The target was a CdiI immunity protein domain-containing protein from an unclassified Streptomyces, and the sequence used may be just one domain of it.

Target sequence: MTEEILNVAEFDFGITRLASEFHQDWRNYARTSEGLVHTWISELGELRAKKVSLLLEDAQRMLRSELSADSLGTLWNACVPWVWPAGLFGRDGREWLLQVSDIARSWLAENSGSELDVIPACQHDPLPAPVRQWIDKTASAGGLIQQGVSDSEFLAAWDEIADNVCPELALRITVRSLLNSAHPVPGYIYGELERQGAAYGYGEFLVAAMEHLIDDEVTESQGREY

The site in question combined helical residues of the target, including R17, L179, N180, F205, A208, A209 and H212, with loop residues such as F11, Q24, P81, W82 and A182. The binder was an 86-residue minibinder.

Starting design: MSKKKKKKKKKLPYEPFKAIEVFNAAIKKMKRLMKKVSEENRQIILSNINSLVKHKFKVKKNPEEYDGPSFEKVMKKFKKIEEKLA

Structure prediction before any mutation:
């Protein structure tokens, strides 16, 4: 009965992980978007209370930021794998995040007795400059983010998260958005993301989820064949 | 209770290393197909890529808990998508 290396961040978590559940078949699991949030919480298994608290933290940090409802919606739409038919379910991004926050808060109040109004300050180190430079250059060239989401609106909202809200959240938004766009990632950028993820306490699979996007893998493989 | 470090490498009903190779190959096929399809179908392919990656990592994390029916189900869905959209 030992072990445990119980790392809540072994895979994606929080708002980015919730967004990933809205894939093309999500309506097989719930009739409404709120229903899917409830279903997802019911299925979290180990560390459920901590995972729900991390969802609440993400939502509250975004809601308390300087971001407009449109910018919040842009970040959410970059993170969902299926924007159709209406990424935000008839709401703007603030209304949706308020609903998510209310569901998480209510669940915590009923199931853990946790203090719901205490969101710890984000104390993570800034993202590495190469990552910031690559995101800026790539969004400016277009095609960083999936179709249906503006690269320039994404970059503006992402910068606010990275600079003033939580750079750890910005890293997860980066990973999730790249998974949805399938934009190639240079090996040196992947390395920076992996290293920074480790410094943030991520486990083995959060950043590794995008290994298949590494642009240098084919070139590196051809070079090593020799 | 004895040493827990090597107890999980005993016989499994499938070969984890080969399953990972199959997932990697399927992911590469889906990436190539993605360039040939409409935007709506592109998102279907991306959802399948993400599923393949998730299952690959379930095998890497704990091969003893991943089972043959799950492997077959994932690969059946992959082949349906490939046939439909190729």

All structures and binding changes below were computed, and none was checked by measurement. Each variant was built on the best design so far, which I call the baseline.

## Variant 1: K58T

Binder K58 sat in helix 2, with no assignable contacts because the starting design could not be placed reliably on the target. K58T seemed to diminish predicted affinity and was dropped. The variant's placement was just as uncertain, so contacts could not explain the loss.

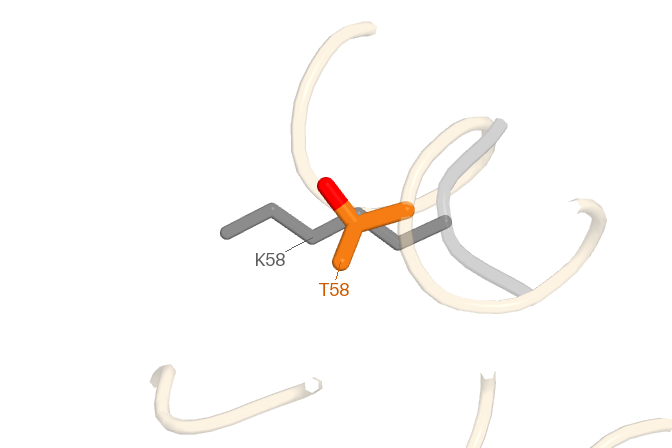
K58T, with the old side chain gray and the new one orange; target residues, blue in these close-ups, are too distant to appear here. Here and below, any dashes link polar atoms that lie close in one sampled model; the discussion ignores those that don't recur across predictions.

## Variant 2: F57L

The neighboring binder residue, F57, likewise had no defined partners. Following F57L, the target was predicted to be bound worse than by the baseline. Leucine removed an aromatic ring, but there was no dependable pose to show why that might matter.

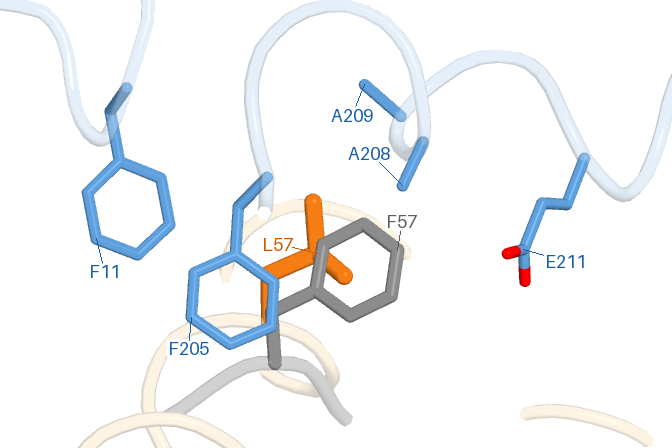
F57L, with target F11, F205, A208, A209 and E211.

## Variant 3: F57T

The same phenylalanine became a small, polar threonine. With F57T, the modelled complex stayed about as strong as before, and the baseline was kept. T57 made no lasting contact with the target, and a tie with such a poorly placed design said little about the position.

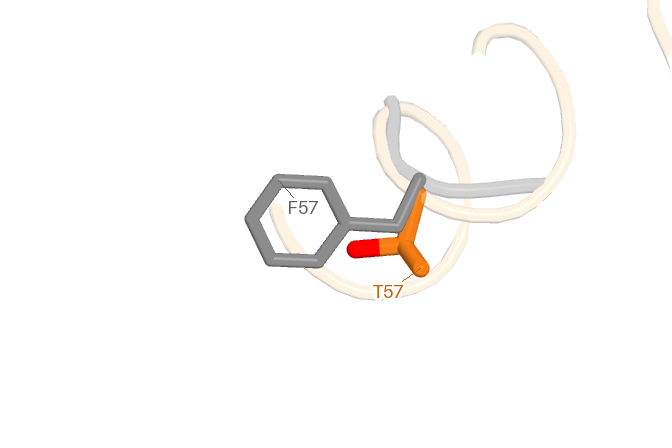
F57T, with the old binder laid onto the new pose and no target residue in range.

## Variant 4: F57P

Proline was tried next in place of binder F57. The computed call for F57P was that binding went down. No reliable pose emerged, although proline lacks a backbone NH and may have disturbed helix 2.

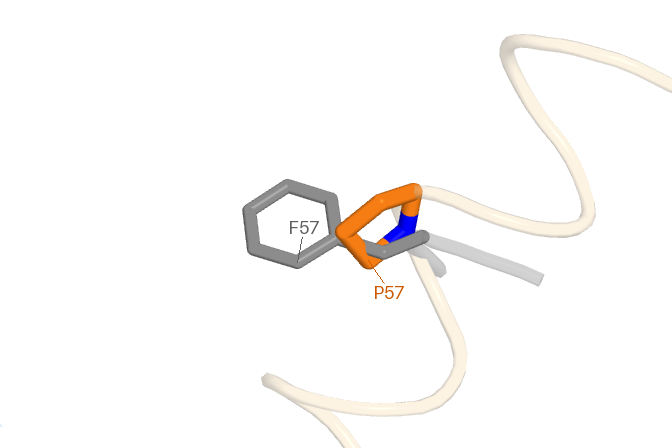
F57P, with the old binder overlaid on the new pose and no target residue nearby.

## Variant 5: M34D

Binder M34, a hydrophobic helix 1 residue with no established partners, became a charged aspartate. With M34D, predicted affinity for the target worsened. The pose remained unresolved, so aspartate's poor helix propensity was only one possible cause.

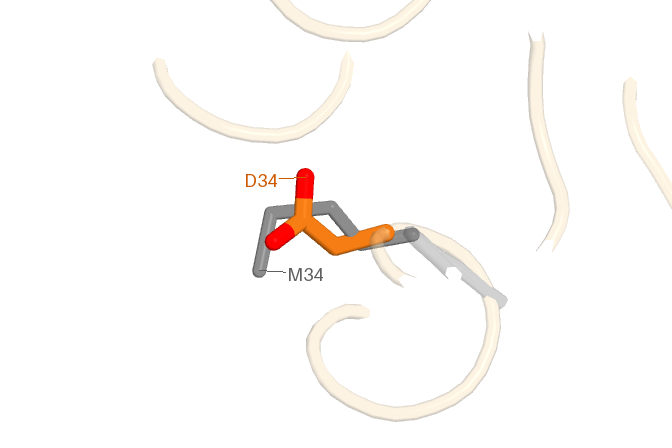
M34D, with the old binder laid onto the new pose and no target residue close enough to draw.

## Variant 6: K8I

Binder K8 lay in the lysine-rich N-terminal loop, again without known contacts. K8I seemed to enhance predicted affinity, and this variant became the baseline. I8 did not touch the target consistently, so direct contacts did not explain the gain. The new baseline did, however, have a pose from which contacts could be read.

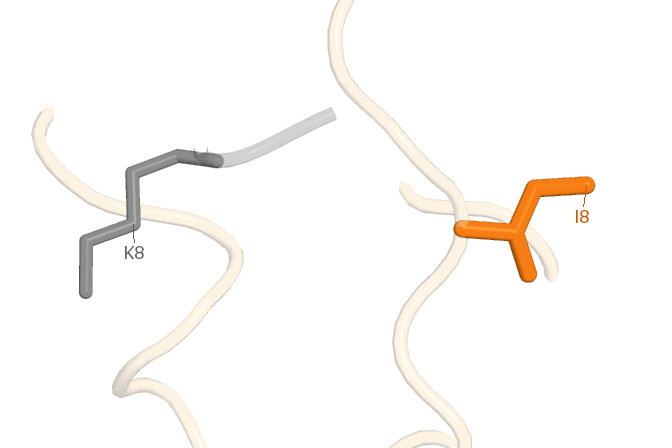
K8I, with the old binder superimposed on the new pose and no target residue in range.

## Variant 7: K31Y/V53P/F57Y

In binder helix 1, K31 hydrogen-bonded to the backbone of target H212. In helix 2, V53 rested on target A209, and F57 nestled against target F11, F205, A208 and A209.

Following K31Y/V53P/F57Y, the target was expected to be bound far worse than by the baseline, and the binder could no longer be placed reliably. A proline within the contacting helix was a plausible culprit, but three interface residues changed together, so none could be singled out.

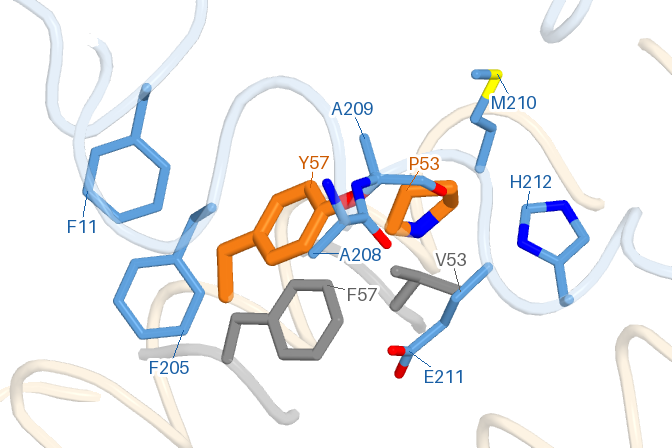
F57Y and V53P, with target residues including F11, F205, A209 and H212.

## Variant 8: F57L

Leucine was tried again, now on the K8I baseline, where binder F57 lay against target F11, F205, A208 and A209. Owing to F57L, the modelled complex weakened greatly and lost its defined pose. Hydrophobicity alone was apparently insufficient here. A flat ring probably fitted between the target's phenylalanines and alanines better than a branched side chain.

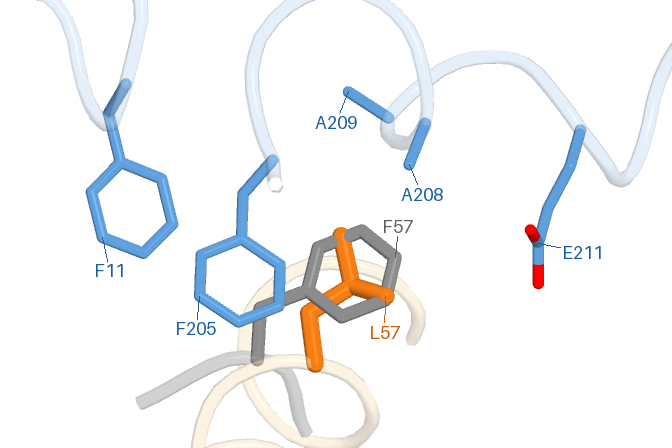
F57L beside target F11, F205, A208, A209 and E211.

## Variant 9: K54D

Binder K54, in helix 2, held its positive charge close to that of target R17. The computed call for K54D was that binding went up sharply, and the substitution was carried forward with K8I.

D54 formed a salt bridge with target R17. The gain was probably so large because one change did two jobs, removing a repulsion and putting an attraction in its place.

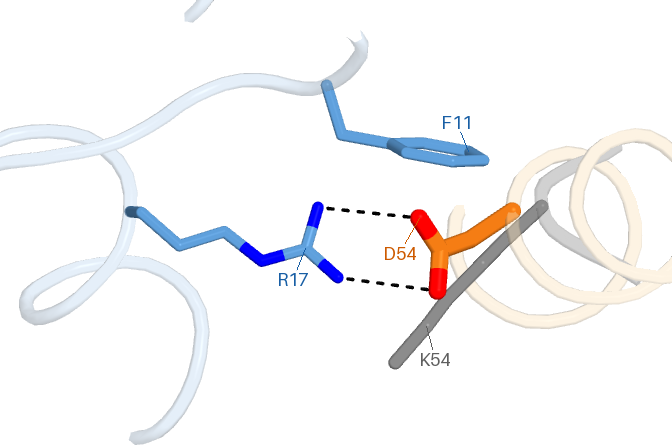
K54D, with target F11 and R17.

## Variant 10: F57H

Binder F57 still contacted target F11, F205, A208 and A209. With F57H, predicted affinity was roughly maintained, and the baseline kept its phenylalanine.

H57 retained the packing against target F11, F205 and A208, lost A209 and added a hydrogen bond to target E211. Binder V53 also picked up contact with target H212. Histidine's flat ring probably preserved the fit that leucine could not, while the new contacts may have offset its lower hydrophobicity.

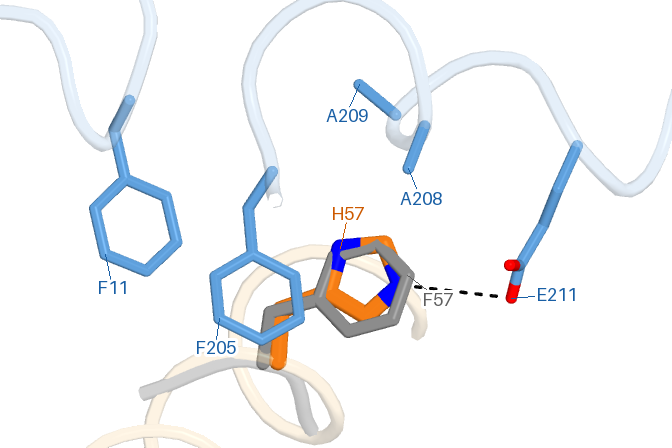
F57H among target F11, F205, A208, A209 and E211.

## Variant 11: F57M/K60W/K77Y

Binder F57 occupied its usual patch, and K60, about one turn along helix 2, leaned on target F205. Binder K77, in helix 3, had no persistent target partner. F57M/K60W/K77Y seemed to diminish predicted affinity severely.

No trustworthy pose remained. Losing the ring at position 57 would fit the leucine result, but crowding by tryptophan or a change in helix 3 could also have contributed.

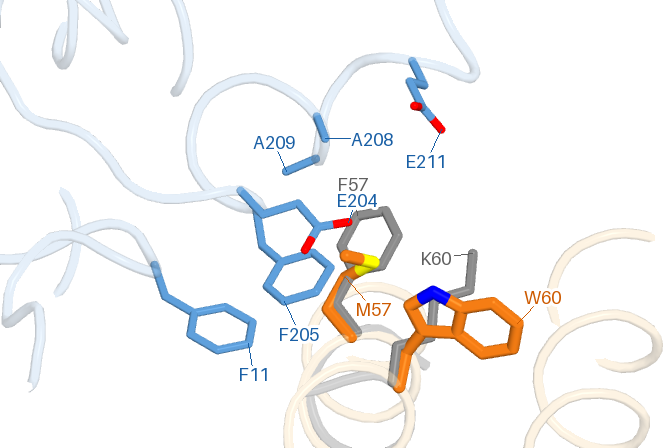
F57M and K60W laid onto the earlier design's pose, with target residues including F11, E204 and F205.

## Variant 12: E65N

Binder E65 sat in a loop near another negative charge, target E46. Following E65N, the target was predicted to be bound about as well as by the baseline, so the substitution was not kept.

N65 had no regular contact with the target. Unlike K54D, this change removed a like-charge pairing without creating an attraction, and a loop may have been able to ease that repulsion anyway.

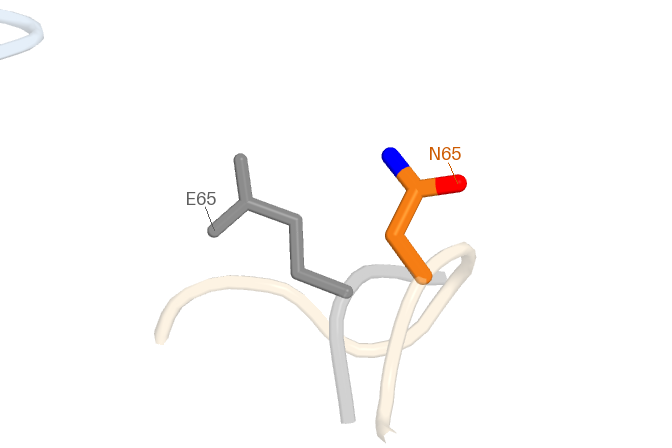
E65N, with the old binder laid onto the new pose and no target residue near enough to show.

## Variant 13: K31Y

Binder K31, which hydrogen-bonded to the backbone of target H212, was now changed alone. Owing to K31Y, the modelled complex weakened greatly, and lysine stayed.

Y31 instead hydrogen-bonded to the backbone of target A182 and touched target L213. Binder K60 and K61 gained salt bridges to target E204 and E10, respectively. Meanwhile, binder I44 lost target W82, and binder N50 lost both its packing and its backbone hydrogen bond with target L179. The bulky tyrosine may have shifted the binder, giving up contacts early in helix 2 that were worth more than the new salt bridges.

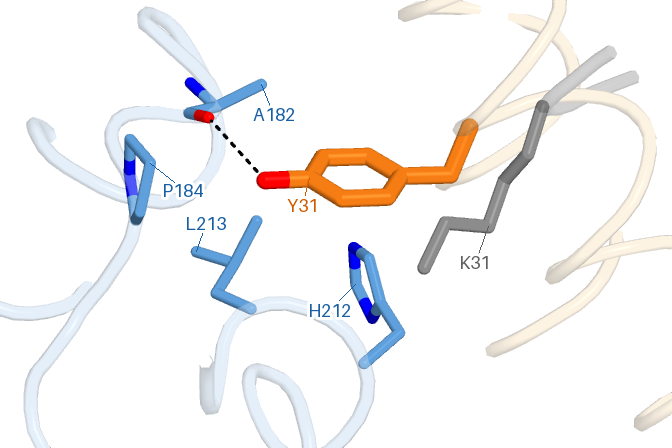
K31Y, with target A182, P184, H212 and L213.

## Variant 14: M34K/S47N/E64R

Binder M34 in helix 1 rested against target A182, while binder S47 in helix 2 only grazed target H23 and P81. E64, in a binder loop, had no stable partner. The computed call for M34K/S47N/E64R was that binding went up, and all three substitutions joined the baseline.

N47 hydrogen-bonded to target Q24 and the backbone of P81, and also packed against that proline. Neither K34 nor R64 engaged the target consistently. Binder Q43 gained a hydrogen bond to the backbone of target N180, and binder N50 gained one to target H212, while binder R42 lost its bond to the backbone of target S181. Asparagine's longer reach was an appealing explanation, but no variant tested S47N alone.

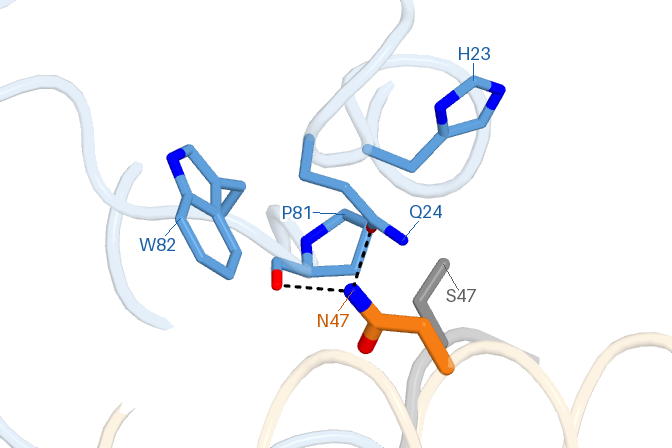
S47N, with target H23, Q24, P81 and W82.

## Variant 15: F23L

Binder F23, in helix 1, made no sustained contact with the target. With F23L, predicted affinity worsened drastically, and the variant was discarded. Its pose became uncertain, which interface contacts could not explain. The phenylalanine may have supported the binder's own fold.

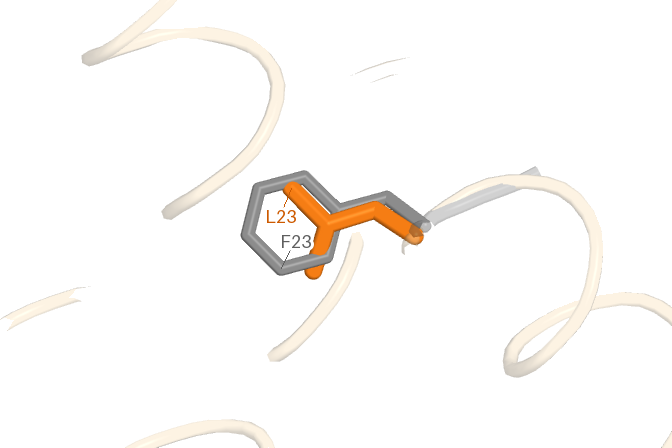
F23L laid onto the earlier design's pose, with no target residue in range.

## The best design and what the predictions favored

The best design was variant 14, which carried K8I/M34K/S47N/K54D/E64R. It was predicted to bind far better than the start, with a confidently modelled interface.

Final sequence: MSKKKKKIKKKLPYEPFKAIEVFNAAIKKMKRLKKKVSEENRQIILNNINSLVDHKFKVKKNPREYDGPSFEKVMKKFKKIEEKLA

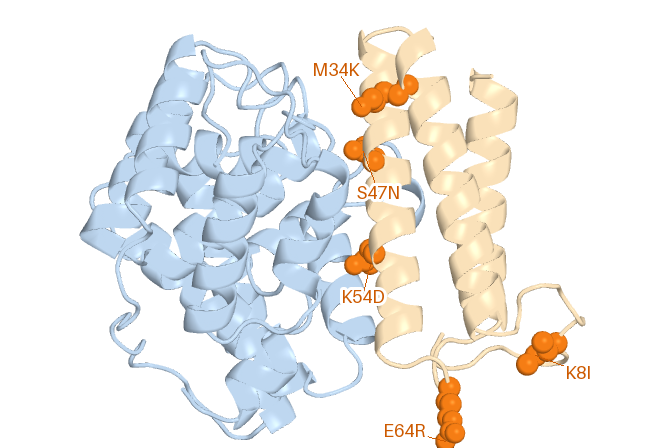
The whole final complex, with the target pale blue, the binder pale orange and side chains that differ from the start as orange spheres.

The predictions favored an interface carried mainly by binder helix 2. Its early part suited amide side chains able to reach the target's backbone: Q43 to target N180, N47 to P81 and N50 to L179. Hydrophobic residues lay alongside, with binder I44 on target W82, L46 on A182, I49 on H212 and V53 on A209. Most of these roles came from the modelled structure and were not tested individually.

Further along, the clearest preferences were a negative charge at binder position 54, facing target R17, and a flat ring at 57, either phenylalanine or histidine, against target F11 and F205. Binder K58, K60 and K61 packed around the same aromatic pair. In helix 1, the predictions favored keeping K31 beside target H212, and keeping F23 despite its lack of a steady target partner.

The choices to avoid, by these predictions, were lysine at 54, leucine at 57 or 23, tyrosine at 31 and proline within helix 2. K58T and M34D were also disfavored, though only in a design that had no settled pose.